We start with an 87-residue helical minibinder lying against a DUF4174 domain-containing protein from Ferruginibacter sp.

Here is the target: MNQMIFFSTMIVCLSGIVSSDTDKRQLLLFTQNKDTGLAEKQLAIWTEAQAEMQERDLTITVIAGNELLYKKYKVDSQTDFTVILLGKDGIEKLRTQNLLTANKLFALIDAMPMRRQEMRKKEKNQ

And here is the starting design: MSIFLALLVLRMLKSRNPRVREAGRRLSRVVSEEPPDEIEREFERLLRRVGIRGASDRELERLARRVRRILSRYERRRRRRRRRRRS

Predicted complex (target, then binder):
């Protein structure tokens, strides 16, 4: 990989992606937009649990046809569907090519140390 | 990003209209690179008016035209900021 590629990566990092902490957890939904219907089913699942996802500060980004992000996250372009969860620290916490149920997602998040601290703060402020 | 913005991208990507599909790909790229507050506010206002799940093909085409205008303006502003940083 030559120096110009590294320089471009550093520029993206300086624009805020390198920021280690955010106020949002990110669900990245990589889709090849094939006729499997998995992306639609995944969003339907999360829409039904919208309030609980918002309470956990979750955001959703659909990624289609973005070779830079497929390479960055090492997502196989032959796979129709991939979901990645990033914590508020920007670190990958989960990756799956299968539908991610709301229960599994929330159980994973609720076990995280940062999430447990958030829940303790909310209890004290009530 | 609200889940409704994600639903919009997916709906646009499934359109039979190639211009709508391309607008969806552009929107996906902008949202995945940087979710700036200005873009989010403009799309939230737009989504409140249209009701994505019930939108007809004609309404989706009108929505896609508005999306393209917003994205083009934002992309012009990003080019100017990048030139200033390199200067």
């Amino acid at each position: 990989m030559n120096q110009m590629i590294f320089f471009s990566t550093m520029i993206v990092c300086l624009s805020g992606i390198v920021s280690s902490d955010t106020d949002k957890r990110q669900l990245l939904l990589f889709t090849q937009n094939k006729d499997t219907g998995l992306a639609e089913k995944q969003l339907a699942i999360w829409t039904e649990a919208q309030a609980e996802m918002q309470e956990r500060d979750l955001t959703i980004t659909v990624i289609a046809g973005n070779e830079l992000l497929y390479k960055k996250y090492k997502v196989d372009s032959q796979t129709d569907f991939t979901v990645i969860l990033l914590g508020k620290d920007g670190i990958e916490k989960l990756r799956t090519q299968n539908l991610l149920t709301a229960n599994k997602l929330f159980a994973l998040i609720d076990a995280m140390p940062m999430r447990r601290q958030e829940m303790r703060k909310k209890e004290k402020n009530q | 990003m609200s889940i409704f913005l994600a639903l919009l991208v997916l709906r646009m990507l499934k359109s039979r209209n190639p211009r709508v599909r391309e607008a969806g790909r552009r929107l996906s790229r902008v949202v995945s690179e940087e979710p700036p507050d200005e873009i989010e506010r403009e799309f939230e206002r737009l989504l409140r008016r249209v009701g994505i799940r019930g939108a007809s093909d004609r309404e989706l085409e009108r929505l896609a035209r508005r999306v393209r205008r917003i994205l083009s303006r934002y992309e012009r502003r990003r080019r100017r900021r990048r030139r200033r940083r390199r200067s």

Every structure and binding effect I describe is a computed prediction, not a measurement.

The binder's first helix makes most of the contact. Its I3, A6, L7 and L10 cover a patch that includes target A39, L43, W46 and T47 on a helix and I60 on a strand. Binder F4 meets target Q50, binder V9 meets target V62, and binder L13 and K14 hydrogen-bond to the target loop around N33. From the second helix, S28 hydrogen-bonds to the backbone of target V62 and A64. This design is the current lead.

Our first step pairs S28W with V31Y. According to the structural model, the pair decreases binding. Tryptophan gives up the serine's hydrogen bonds and leans on target T31 and A64, while Y31 loses the valine's faint contact with target T61. The binder shifts, perhaps to make room for the larger side chains, and its I3 and F4 leave target Q50.

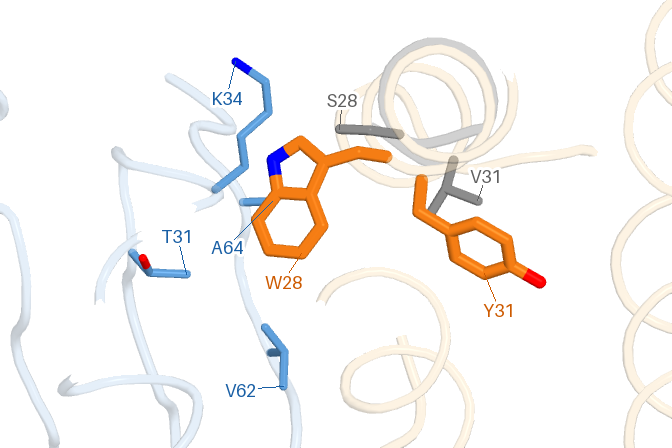
S28W and V31Y near target T31, K34, V62 and A64, with the old binder laid onto the new pose, old side chains gray, new ones orange and target residues blue. Here and below, any dashes link polar atoms that lie close in one sampled model; only those that persist from model to model count as bonds in the text.

With V9L and K14L in place, predicted binding is far weaker than for the current lead. The binder can no longer be placed reliably. Leucine cannot reproduce the lysine's hydrogen bonds to target N33 and K34 or its salt bridge with target E40, and the larger L9 might crowd target V62. Either edit could be responsible.

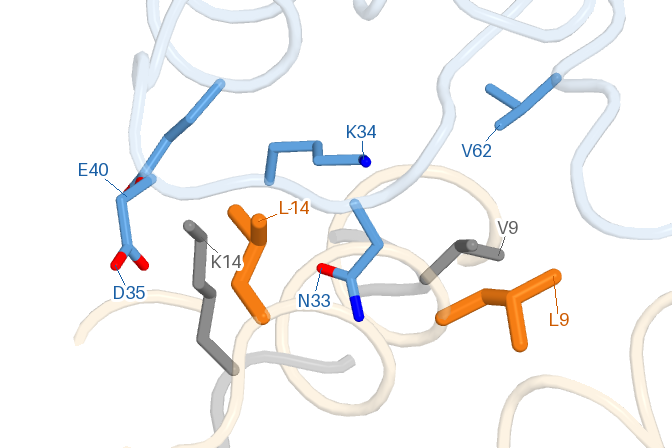
K14L and V9L beside target N33, K34, D35, E40 and V62.

The short version for L13M with R29Y: likely worse binding. Binder position 13 trades its backbone hydrogen bond to target N33 for contact with target A64. Y29 rests against target N66, which the arginine only grazed. But the pose moves and binder A6 loses target I60, so the new loop contacts seem a poor exchange.

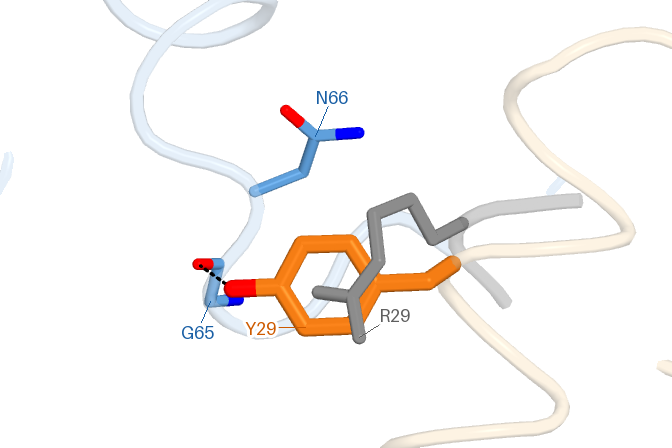
R29Y beside target G65 and N66.

The sequence containing S32K and E33D is predicted to bind more loosely. Both original residues, on the second helix, only skim the target near N66, and neither replacement finds a lasting partner. The binder adopts a different pose, which such faint contacts do little to explain.

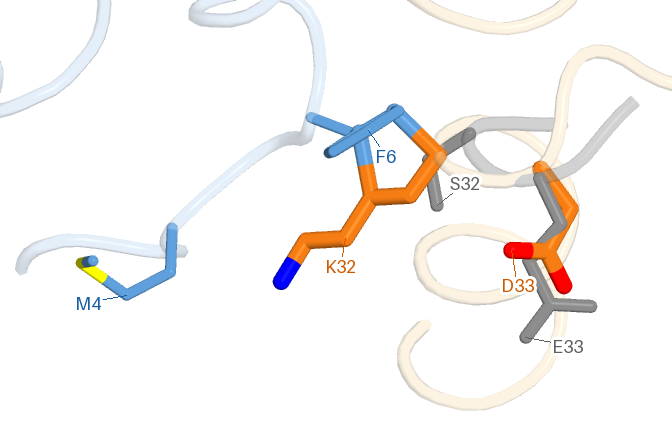
S32K and E33D with target M4 and F6, the old binder laid onto the new pose.

Grafting I3Y and A6V onto the current lead greatly loosens its modelled grip. Beforehand, I3 nestles among target W46, T47, Q50 and I60, and A6 sits against target L43 and I60. Afterward, no convincing pose emerges. Both edits add bulk, so the patch may simply lack room.

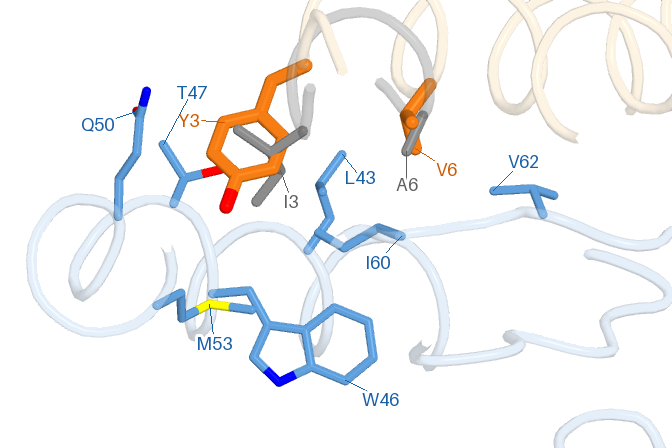
I3Y and A6V among target L43, W46, T47, Q50 and I60.

The next step is S32D alone, which the model says sharply decreases binding. Serine only brushes target T61, I63, N66 and L69, yet with aspartate the binder's placement becomes uncertain. One possible reason is the cost of drawing a charge out of water beside the target's nonpolar I63 and L69.

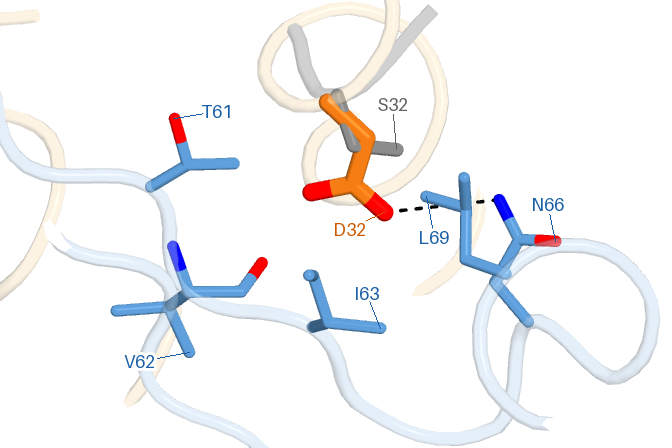
S32D near target T61, V62, I63, N66 and L69.

With L10Y and S87Q in place, computed binding is stronger than for the current lead. Tyrosine keeps the leucine's partners, target A39, E40 and L43, and may cover them more fully. Binder K14 gains a hydrogen bond to the backbone of target Q32 but loses its salt bridge with target E40, while binder A6 and L13 lose their links to target L43 and N33, respectively. Position 87 has no lasting contact before or after, so L10Y is the likelier cause, though it is not tested alone. Both edits carry forward.

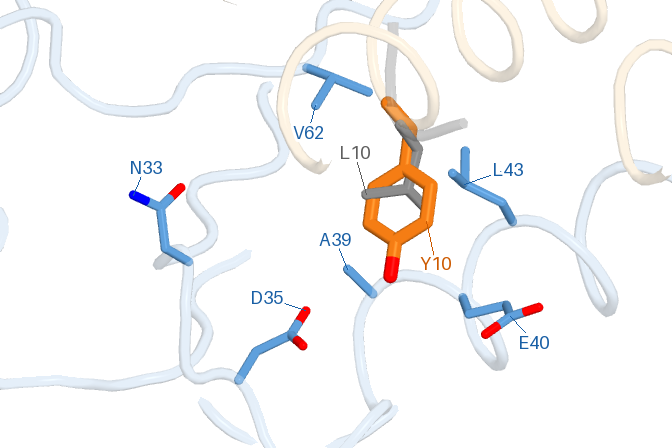
L10Y with target N33, D35, A39, E40, L43 and V62.

For F4Q with R29T, the verdict is likely worse binding. Phenylalanine lies against target Q50, whereas glutamine hardly reaches it, and T29 loses the arginine's light touch on target N66. Losing the ring's broad surface is a plausible cause, but we cannot separate the edits.

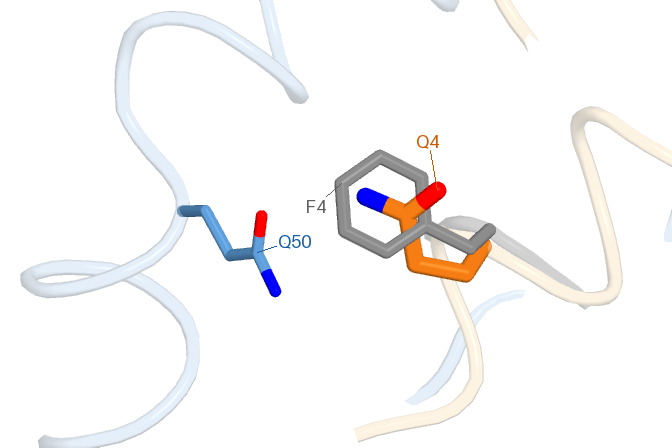
F4Q beside target Q50.

The sequence containing R25Q is expected to bind less tightly. Arginine only grazes target A64, while glutamine hydrogen-bonds to that residue's backbone. The contacts do not explain the loss, and they remind us that a new hydrogen bond need not be a net gain.

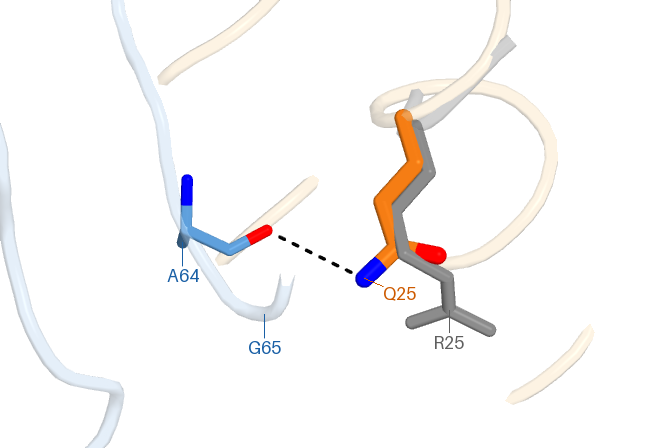
R25Q beside target A64 and G65.

Adding I3K and F4D to the current lead drastically loosens its predicted grip. In the lead, I3 contacts target L43, T47, Q50 and I60, and F4 also covers that Q50. The variant has no dependable pose, plausibly because charged groups now occupy positions where nonpolar side chains were sheltered from water.

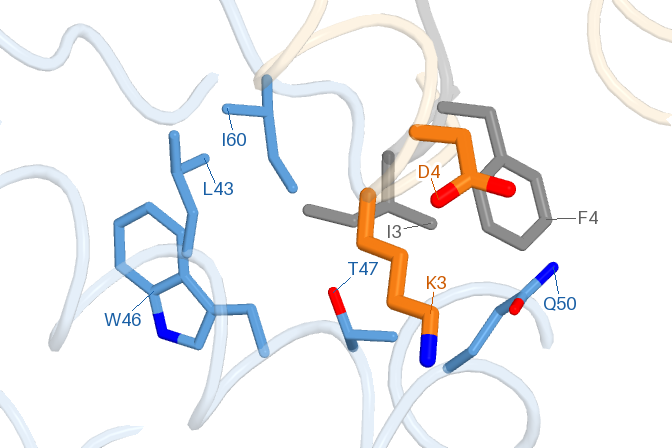
I3K and F4D laid onto the earlier design's pose, with target L43, W46, T47, Q50 and I60.

According to the model, E40Y with E75L increases binding. This E40 is the binder's own, on its third helix, and has no stable partner. As tyrosine it reaches target T59, extending the interface along the strand, and binder L13 also settles against target A64. Position 75 stays out of the interface, so the tyrosine offers the more direct explanation, without proof. Both edits join the current lead.

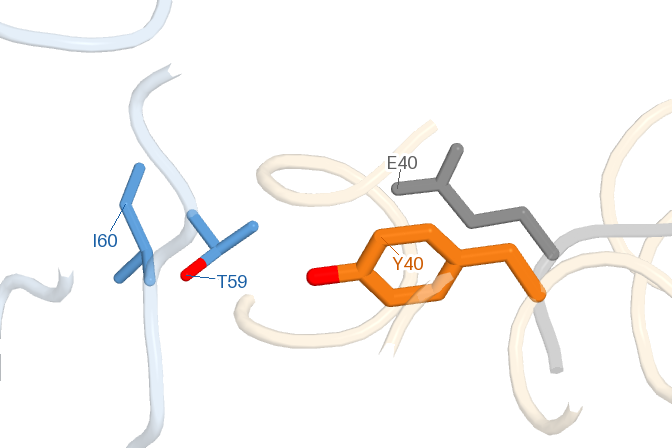
Binder E40Y beside target T59 and I60.

With Y10E in place, modelled binding is far weaker than for the current lead. The ring that covered target A39, E40 and L43 is gone, and no reliable pose remains. Leucine and tyrosine both supply nonpolar surface here. Glutamate supplies much less and may be repelled by target E40.

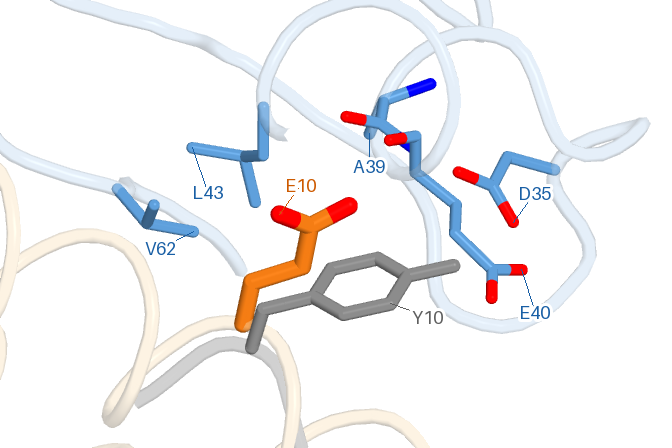
Y10E laid onto the earlier design's pose, with target D35, A39, E40, L43 and V62.

The short version for K14Y: likely no change. At this stage, lysine hydrogen-bonds to the backbone of target Q32 and N33 and forms a salt bridge with target D35. Tyrosine instead hydrogen-bonds to target T31 and lies against target K34. The exchange appears even, and the lead keeps K14.

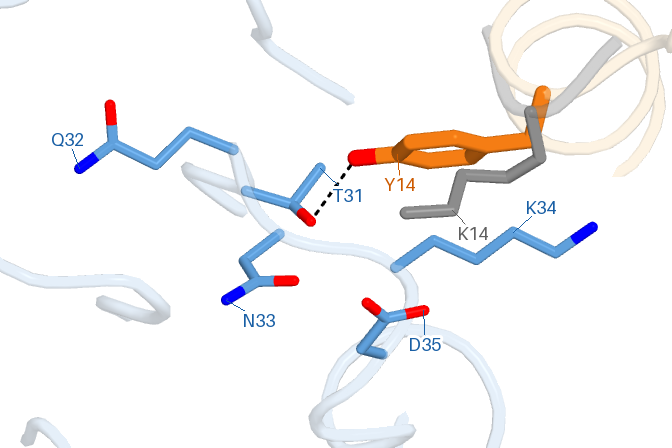
K14Y beside target T31, Q32, N33, K34 and D35.

The sequence containing S2L and L13N is predicted to bind far more loosely. S2 touches target T59 and hydrogen-bonds to the backbone of target I60. Leucine contacts both, plus target M53, but loses that bond. N13 stays on target A64 and adds a hydrogen bond to target N33. Meanwhile the binder shifts, its F4 leaving target Q50 and its K14 releasing target Q32. The serine may help hold the helix in register, though either edit could cause the slip.

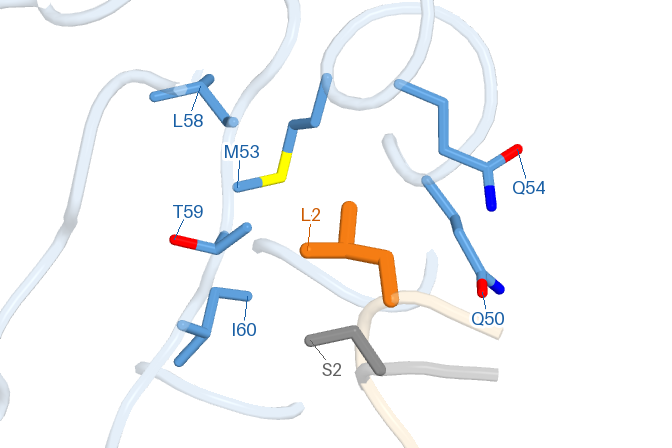
S2L among target Q50, M53, Q54, L58, T59 and I60.

Grafting V9T onto the current lead improves its computed grip. Valine and threonine have nearly the same shape, and both rest on target V62. The hydroxyl may suit a partly exposed position, but the contacts show no clear reason for the gain. V9T carries forward.

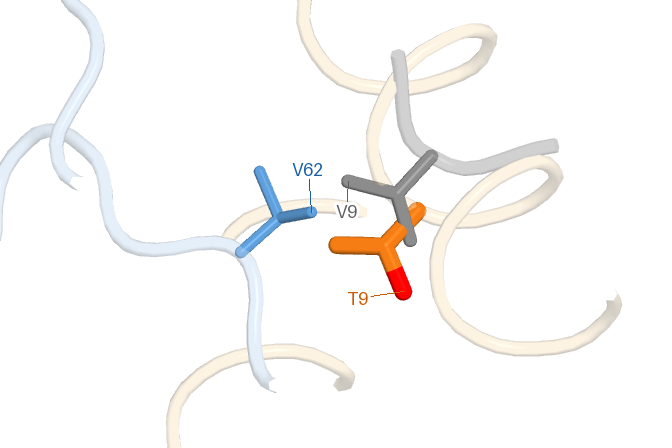
V9T beside target V62.

In the model, I3V with S32A leaves binding essentially unaffected. Valine keeps target W46, T47 and I60 and exchanges target L43 for Q50. Where serine skimmed target T61 and L69, A32 uses its backbone to hydrogen-bond to target Q26 in a shifted pose. These smaller residues seem tolerated, but neither is kept.

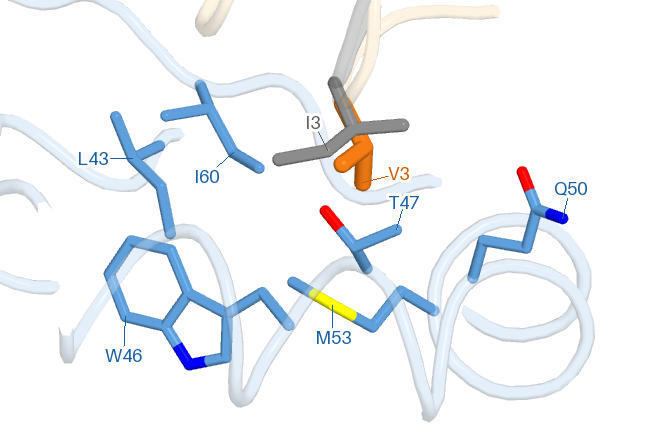
I3V among target L43, W46, T47, Q50, M53 and I60.

With S28W in place, this time alone, predicted binding is far weaker than for the current lead. The serine's hydrogen bond to the backbone of target V62 is removed, and the binder finds no trustworthy placement. Together with our first step, this suggests that a large ring fits poorly so close to the strand.

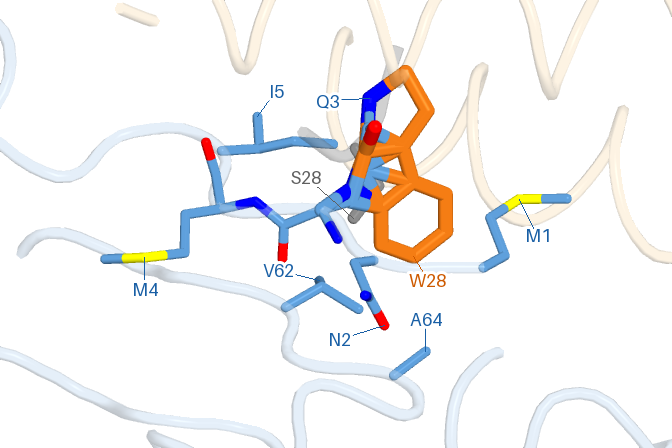
S28W with target M1, N2, Q3, M4, I5, V62 and A64.

The best design therefore carries V9T, L10Y, E40Y, E75L and S87Q. It is predicted to bind far better than the start, with a confidently modelled interface.

Here is its sequence: MSIFLALLTYRMLKSRNPRVREAGRRLSRVVSEEPPDEIYREFERLLRRVGIRGASDRELERLARRVRRILSRYLRRRRRRRRRRRQ

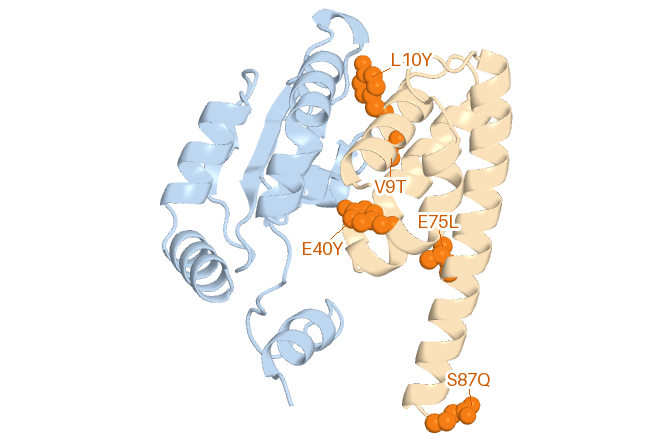
The whole final complex, with the target pale blue, the binder pale orange and side chains that differ from the start as orange spheres.

So what does this target want? The predictions favor a mostly nonpolar helix face across its L43, W46 and I60. On the binder, that means a modest branched side chain at position 3, small A6 and nonpolar L7. They favor an aromatic ring at position 4 against target Q50, threonine at 9 against target V62, and tyrosine at 10 over target A39, E40 and L43. Binder position 14 is more forgiving, accepting lysine or tyrosine.

Along the target strand, they favor small hydrogen-bonding residues, with binder S2 and S28 reaching the backbone of target I60 and V62. The final interface also extends outward: binder V31 meets target T61, binder P36 and Y40 meet target T59, and binder D37 forms a salt bridge with target K24, despite the like charge of target D23 nearby.

The predictions argue against charge at binder positions 10 and 32, tryptophan at 28 and glutamine at 25. Less certainly, since those edits come in pairs, they disfavor charge at 3 and 4 and extra bulk at 2, 3, 6 and 9.